Designing a minibinder against an RNA-binding S4 domain protein

The target is an RNA-binding S4 domain-containing protein from Pseudomonadota.

Target sequence: MVRLDKWLWAARFFKTRSAAQQAIEGGKVKLNGERTKPARDLKPGDTLVIHIGDHEWVIVVARLSDRRGPASVARTLYEEDPASHARRQEQVANRRLMSEPAAGRHGRPTKRERRLLERWRRSG

Starting binder: GLEEFYRDLERAMDLGAQVLWDKADRMSEEEIRRVVREAVELYRRLYRKYAALGFSEEMLRPLEEEIRDVREEGEDFIREKRRAAQ

In silico complex, binder last:
Amino acid sequence: MVRLDKWLWAARFFKTRSAAQQAIEGGKVKLNGERTKPARDLKPGDTLVIHIGDHEWVIVVARLSDRRGPASVARTLYEEDPASHARRQEQVANRRLMSEPAAGRHGRPTKRERRLLERWRRSG
Amino acid sequence: GLEEFYRDLERAMDLGAQVLWDKADRMSEEEIRRVVREAVELYRRLYRKYAALGFSEEMLRPLEEEIRDVREEGEDFIREKRRAAQ
């Protein structure tokens, strides 16, 4: 059995324990259509609606895990409703078009991200 | 190959992000920074290992993401501790 807050962290919806617990207690996470608690045990097939910033994720729990892996592994823990995915993609595209339409289309790394990548390449 | 790469990555996260989840509220800022540094170093060793085995930059990208992510997680925990101390 896996706690809801631990699973949300394992699936990479939240970066810290405090952030996950605050979101659940604040009503940003609904389990099967209802408010819930961080300690709630999840089951495969449970439906979660998760609000992060202006984005809404509608997902179905596919696998239980209490271990946080890379993003590609984390995405196997759930299946996202196609409409939810489409809405998030549209929001991202519209935001980039409004700020820097041509330049933002390819998702260039920030100056900070580029410095991190350069250091990583140097050491490796 | 690829299965071993993901297994190594998962074990590395057990020593970094998992430790932060389990213990950061009882750790000092210095201890949190140490765990982050050690995790970053482990990810860099894995990068070198699998780059030498011919893994492409695309296959190695998860290691770059983990370095960024574990650093952000450490900073978030440090901010939480500072807020709680006020």

All structures and binding effects described here are computed predictions, not laboratory measurements.

1. What does W21N do? Trp21, in the binder's first helix, rests against the target's Asp5, Lys6, Trp9, Thr16 and Arg17. Result: Computed binding goes down relative to the parent (the best design so far, here the starting binder). The variant cannot be placed reliably on the target. Asparagine is probably too small to cover the surface that the indole ring spans.

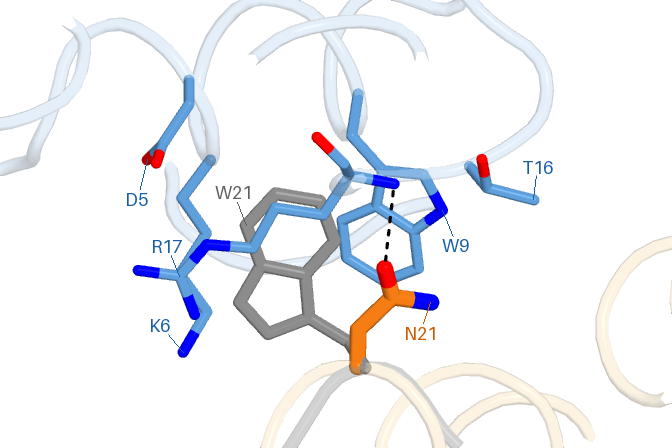
W21N beside target Asp5, Lys6, Trp9, Thr16 and Arg17, with the old side chain gray, the new one orange and target residues blue. Dashes in these pictures mark polar contacts in a single prediction; some don't hold up in repeat predictions, and the text doesn't count them.

2. How does M13H + A17I fare? In the first helix, Met13 lies against target loop residues Arg68 and Gly69, while Ala17 grazes target Trp9. Result: The variant scores below the parent, and its binding position is uncertain. A polar ring may fit the loop less well than flexible methionine, or isoleucine may crowd Trp9; the two effects cannot be separated.

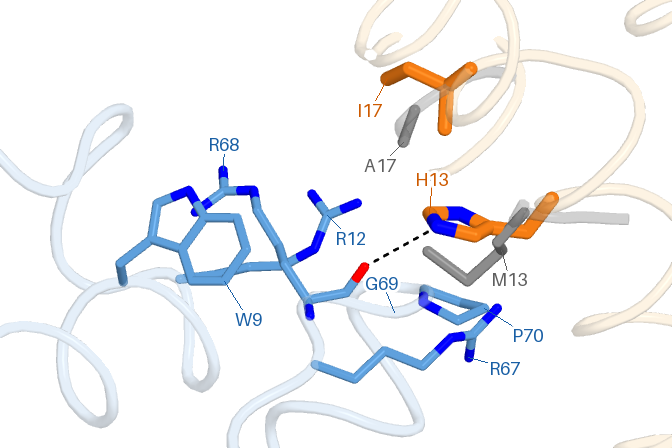
M13H + A17I near target Trp9, Arg68 and Gly69.

3. What happens with W21D? This puts an acid in place of the tryptophan lying across target Trp9 and its neighbours. Result: Predicted affinity is far lower, with no dependable pose. Although target Lys6 and Arg17 are positive, a short carboxylate apparently cannot replace the ring's broad contact, and it may repel target Asp5.

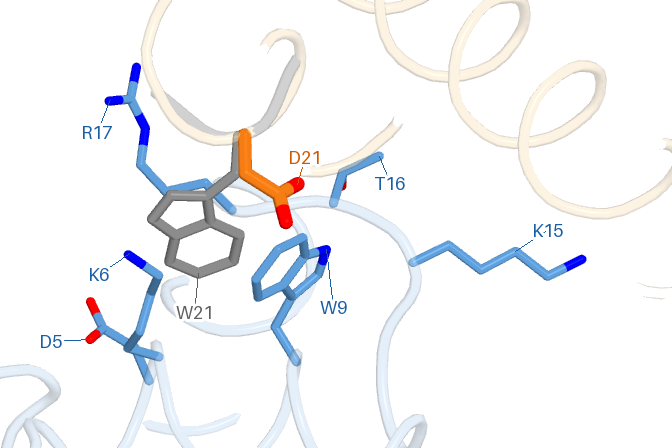
W21D among target Asp5, Lys6, Trp9 and Arg17.

4. What is the effect of M13Y alone? Tyrosine replaces the methionine that meets target Arg68 and Gly69. Result: Computed binding goes down, and the model finds no convincing placement. A large, rigid ring may be hard to accommodate so close to the loop's backbone.

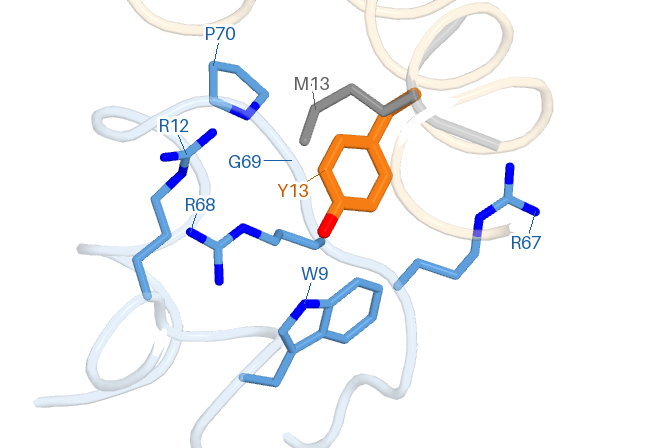
M13Y beside target Arg68, Gly69 and Pro70.

5. How does Q18N + D22E compare? In the first helix, Gln18 touches target Trp9 and hydrogen-bonds to the backbone of target Asp66, while Asp22 forms a salt bridge with target Lys6. Result: Predicted affinity is much higher, and this variant becomes the parent. The binder shifts, with Asn18 lying against target Arg67 and hydrogen-bonding to the Arg68 backbone; Glu22 only brushes Lys6 in this model. Binder Asp69 gains a salt bridge to target Lys15, while Glu73 loses one to target Arg68 and gains a hydrogen bond to Trp9. The shorter amide may seat the helix better against the loop, but neither substitution is tested alone.

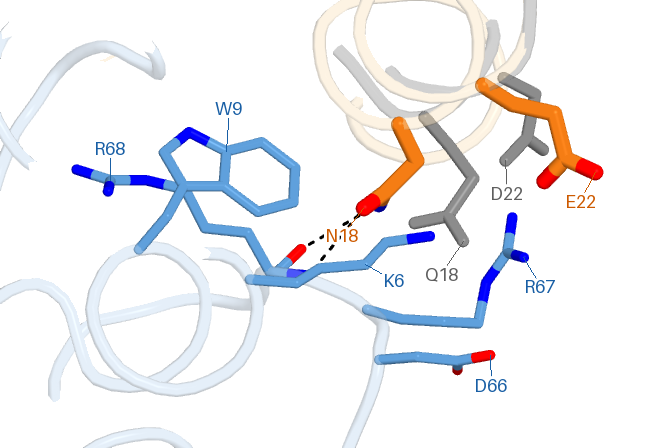
Q18N + D22E with target Lys6, Trp9, Asp66, Arg67 and Arg68.

6. What follows from L9I + D14S? The binder's Leu9 contacts target Pro70, and its Asp14 pairs with target Arg67. Result: The variant scores well below the parent. Ile9 still meets Pro70, but Ser14 hardly reaches Arg67. The lost salt bridge is a plausible cause, though isoleucine's different shape could contribute.

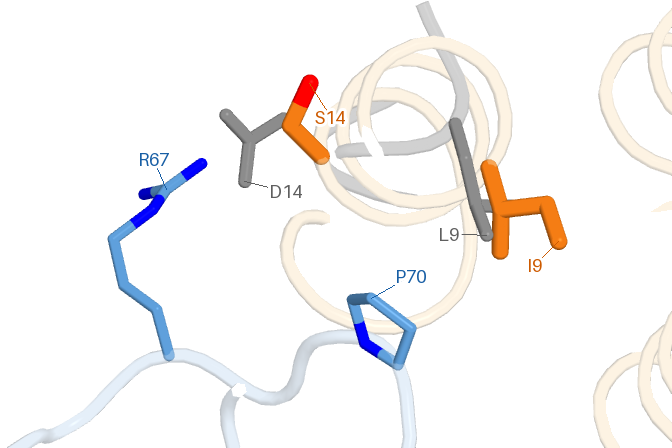
L9I + D14S beside target Arg67 and Pro70.

7. What does F77L + E80K do? In the binder's third helix, Phe77 leans on target Arg17, and Glu80 forms a salt bridge with that arginine and a hydrogen bond with target Ser18. Result: Computed binding goes down sharply. Leu77 finds no lasting partner, Lys80 brings a positive charge close to Arg17, and binder Asp69 loses its pairing with target Lys15. Replacing attraction with repulsion probably explains part of the drop.

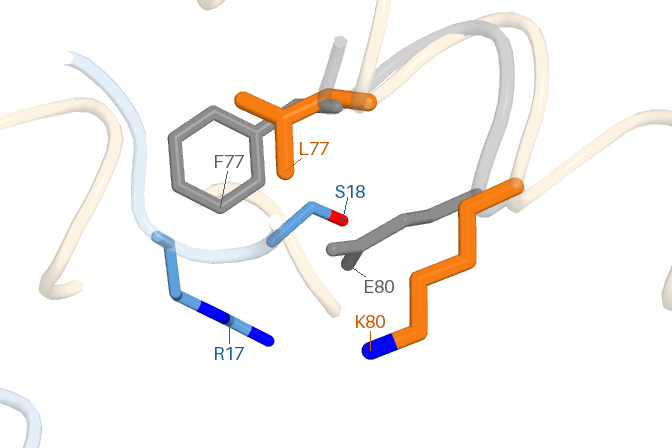
F77L + E80K near target Arg17 and Ser18.

8. What comes of E10D + N18S? Binder Glu10 rests on target Pro70, and Asn18 engages target Arg67 and the Arg68 backbone. Result: Predicted affinity is much lower, and no reliable complex emerges. Both side chains become shorter, so either may fall out of reach of the loop.

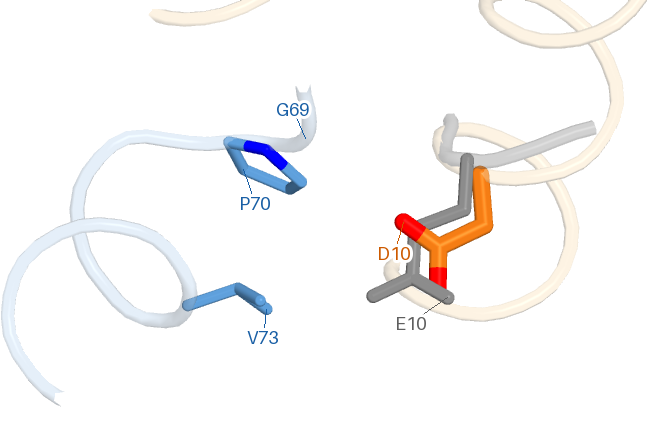
E10D near target Gly69, Pro70 and Val73.

9. How does W21Q + E80W perform? Binder Trp21 now covers target Asp5, Lys6, Trp9 and Arg17, while Glu80 bonds to target Arg17 and Ser18. Result: This pair scores far below the parent and leaves the pose in doubt. It removes both an aromatic surface and a charge partner around Arg17, and a tryptophan on the other helix does not appear to compensate.

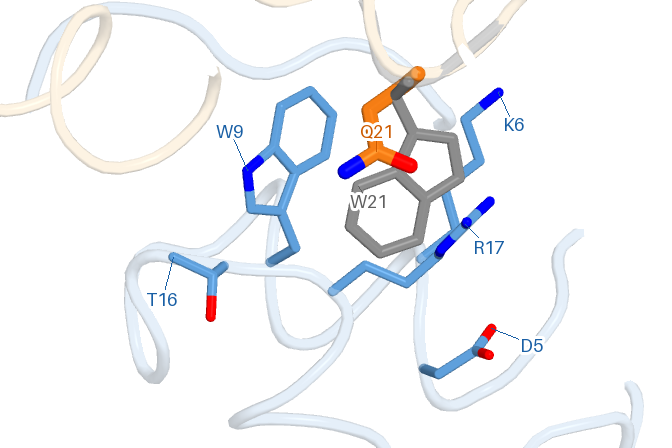
W21Q among target Asp5, Lys6, Trp9 and Arg17.

10. What happens with E10A + E80P? These binder glutamates contact target Pro70 and the target's Arg17 and Ser18, respectively. Result: Computed binding goes down steeply. Neither new residue keeps a consistent contact, and binder Asp69 loses its salt bridge to target Lys15. Proline, which lacks a backbone NH, may also distort the third helix.

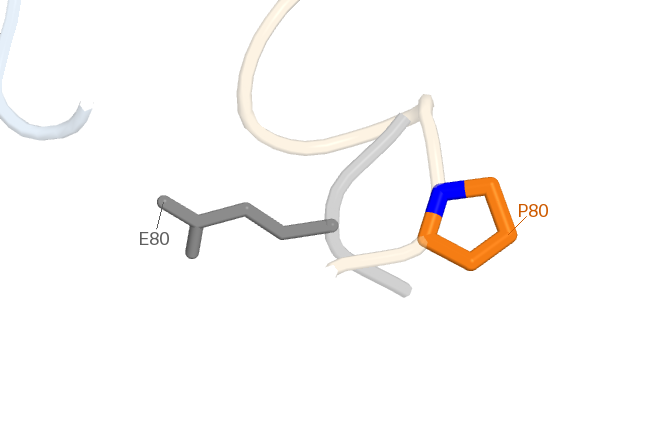
E80P, with no target residue close enough to be drawn.

11. What is the effect of E72K + F77T? In the third helix, Glu72 lightly touches target Lys15 and Thr16, and Phe77 sits against target Arg17. Result: Predicted affinity is far lower, with no trustworthy placement. Lys72 may be repelled by Lys15, while threonine offers less surface than phenylalanine and suits helices poorly. Either could be responsible.

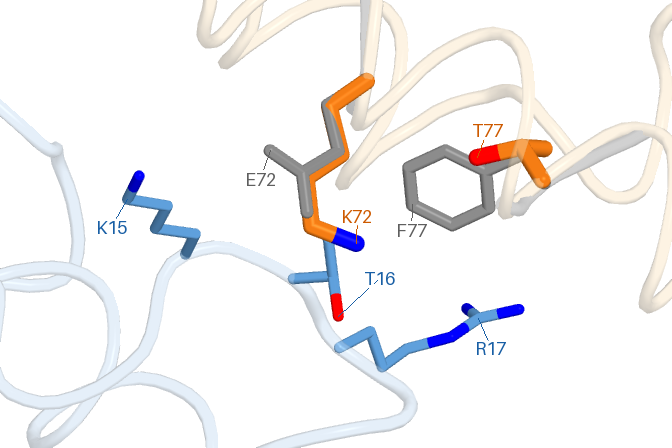
E72K + F77T near target Lys15, Thr16 and Arg17.

12. How does E73M fare? Glu73, in the third helix, hydrogen-bonds to target Trp9 and lies against Trp9, Lys15 and Thr16. Result: Computed binding goes up, and the variant is carried forward as the parent. Met73 keeps only the contact with Trp9. A nonpolar side chain probably suits that ring better than a carboxylate, which is costly to strip of water, even though a hydrogen bond is given up.

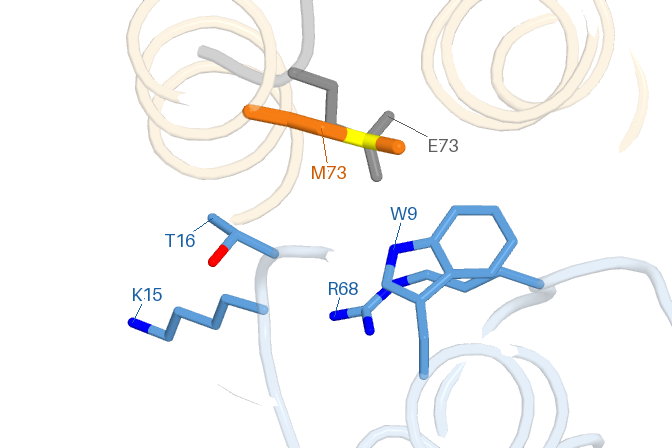
E73M beside target Trp9, Lys15 and Thr16.

13. What does D14S + E66I do? Binder Asp14 forms a salt bridge with target Arg67, and Glu66, in the third helix, forms one with target Arg12. Result: The variant scores far below the parent. Ser14 makes just a hydrogen bond to Arg67, and Ile66 skims target Pro70. The binder shifts, drawing its Tyr6 and Glu10 off Pro70. The two charge pairs may help hold it in register.

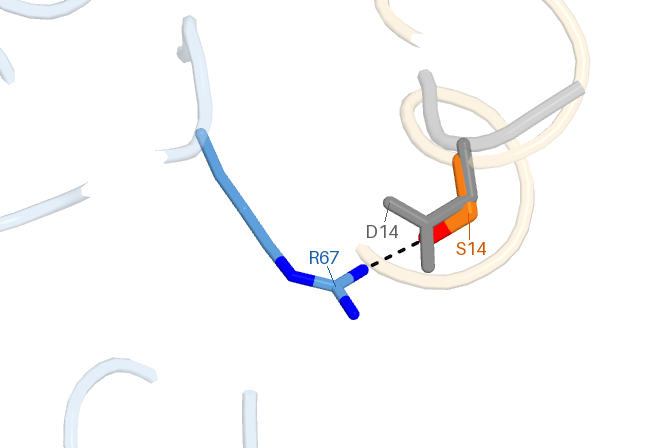
D14S beside target Arg67.

14. What comes of M13H + E66W? Binder Met13 lies along target Arg68, Gly69 and Pro70, while Glu66 pairs with target Arg12. Result: Predicted affinity is lower. The binder adopts a different pose, with His13 touching target Trp9 and Arg67 and hydrogen-bonding to the Arg68 backbone, and Trp66 covering target Gly69 and Pro70. These contacts seem not to make up for the original packing and salt bridge.

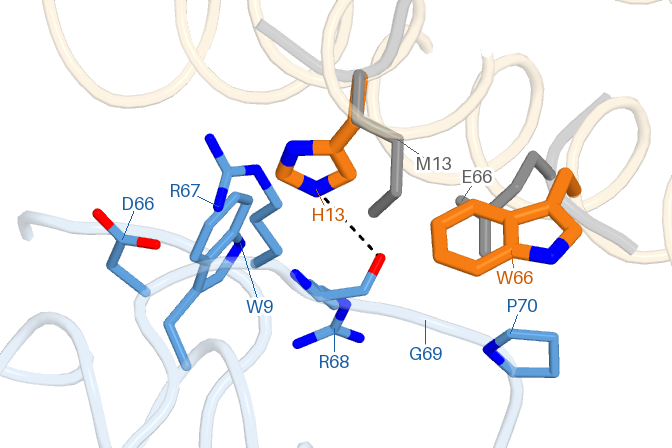
M13H + E66W with target Trp9 and the loop from Asp66 to Pro70.

15. How does M73F compare? The binder's Met73 rests on target Trp9. Result: The variant scores about level with the parent, which is kept. Phe73 contacts both Trp9 and target Thr16, and binder Ala17 also meets Trp9. The site seems to accept either nonpolar side chain, with no clear reward for the extra contact.

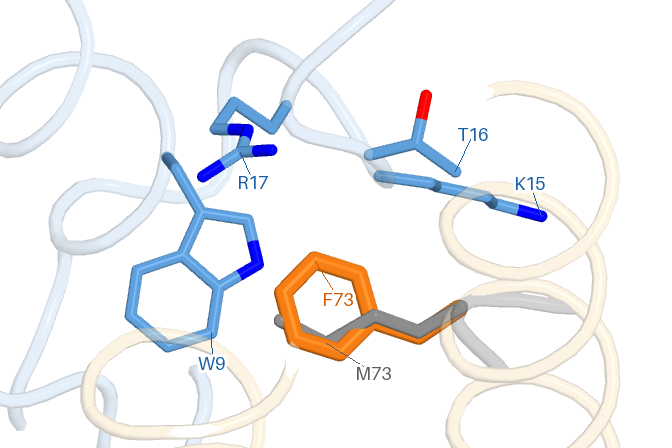
M73F beside target Trp9 and Thr16.

16. What does W21N do in the current parent? Here binder Trp21 contacts target Asp5, Lys6, Trp9 and Arg17. Result: Computed binding goes down by a wide margin. Asn21 touches Trp9 and hydrogen-bonds to target Arg17 and the Asp66 backbone, but binder Glu22, Asp25 and Asp69 lose their salt bridges to target Lys6, Arg17 and Lys15, respectively. The tryptophan may therefore support the surrounding charge pairs as well as supplying its own surface.

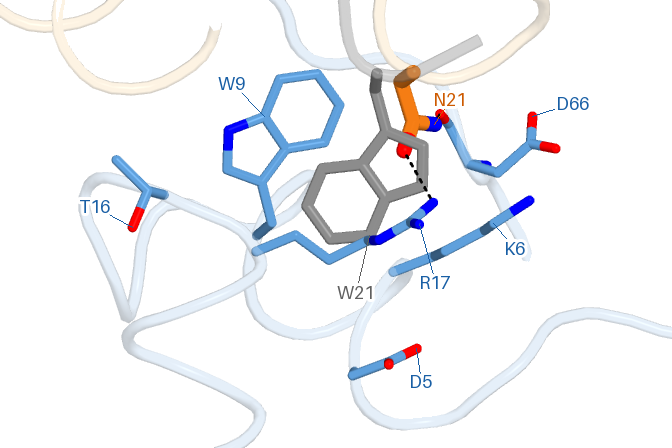
W21N with target Lys6, Trp9, Arg17 and Asp66.

17. What follows from M13I + F77N? Binder Met13 meets target Arg68, Gly69 and Pro70, and Phe77 meets target Arg17. Result: Predicted affinity is about unchanged, so the parent stays. Ile13 preserves the loop contacts, while Asn77 makes no persistent ones. Binder Asp25 and Glu80 lose their salt bridges to Arg17, and Glu72 gains one to target Lys15. An aliphatic residue seems sufficient at position 13, and Phe77 looks dispensable in this combination.

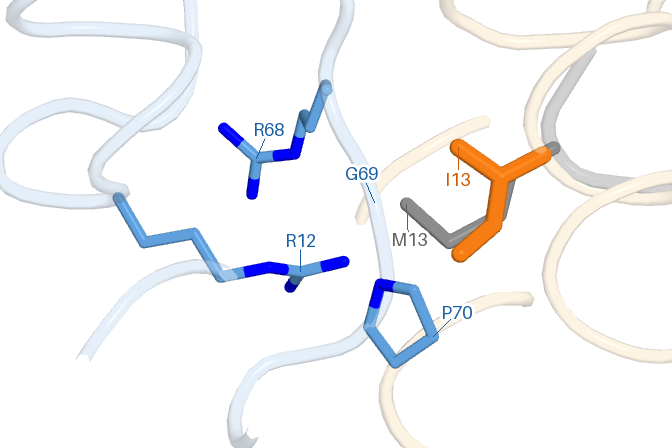
M13I beside target Arg68, Gly69 and Pro70.

18. How does E66D + R83K perform? In the third helix, Glu66 pairs with target Arg12, and Arg83 only grazes target Ser18. Result: Computed binding holds roughly steady, and the parent is retained. Asp66 keeps the salt bridge, while Lys83 has no regular contact. Both substitutions conserve charge, which likely explains the tolerance.

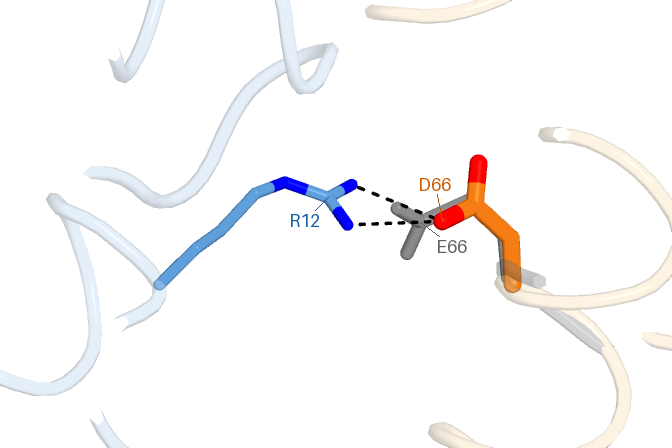
E66D beside target Arg12.

19. What happens with W21N + D76E? Binder Trp21 spans target Asp5, Lys6, Trp9 and Arg17; Asp76, in the third helix, touches target Thr16 and hydrogen-bonds to the side chain and backbone of Ser18. Result: The variant scores far below the parent. Asn21 reaches only Trp9 and Arg17, and Glu76 lies against target Lys15 and Thr16 without the Ser18 bonds. Binder Glu22 and Asp25 lose their salt bridges. W21N alone already causes a large predicted drop, so the effect of D76E is unclear.

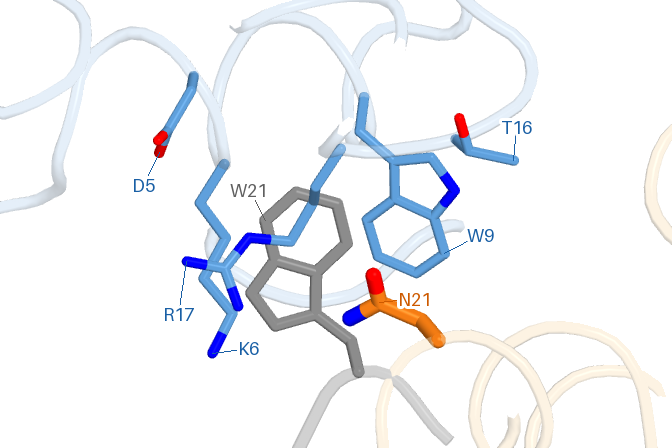
W21N among target Asp5, Lys6, Trp9 and Arg17.

The best design overall is variant 12, carrying Q18N + D22E + E73M. Its predicted affinity is much higher than the starting binder's, and its interface is modelled with confidence.

Final binder: GLEEFYRDLERAMDLGANVLWEKADRMSEEEIRRVVREAVELYRRLYRKYAALGFSEEMLRPLEEEIRDVREMGEDFIREKRRAAQ

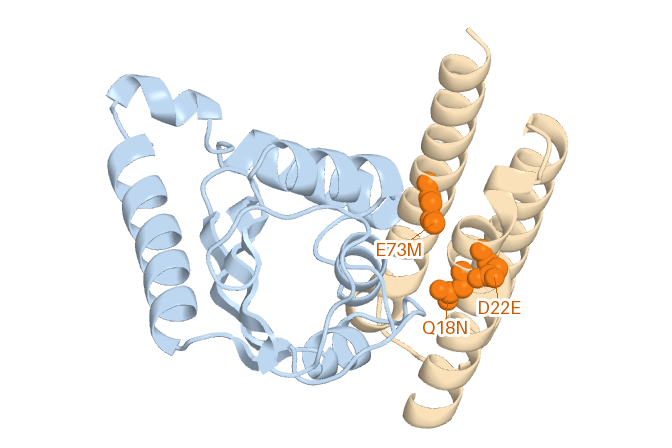
The final complex, with the target pale blue, the binder pale orange and the side chains that differ from the start as orange spheres.

The predictions favor a binder that covers the target's Trp9 with nonpolar side chains and meets the surrounding positive charges with acids. Binder Trp21 has the clearest support, since every variant that replaces it scores lower. Position 73 does best with methionine or phenylalanine against Trp9. Along the target loop from Arg67 to Pro70, the favored arrangement has methionine, or perhaps isoleucine, at binder position 13, with Tyr6, Leu9 and Glu10 on Pro70. Asn18 bonds to that loop's backbone, although its predicted benefit is seen only together with Glu22.

In the final model, binder Asp14 pairs with target Arg67, Glu22 with Lys6, Asp25 and Glu80 with Arg17, Glu66 with Arg12, and Asp69 with Arg12, Lys15 and Arg68. Binder Asp76 hydrogen-bonds to target Ser18, and position 66 appears to accept either acid. The predictions argue against small polar residues at 21 and rings at 13. On the less direct evidence of paired substitutions, they also disfavor lysine at 72 or 80, proline at 80, shorter side chains at 10, and losing the acid at 14 or 66.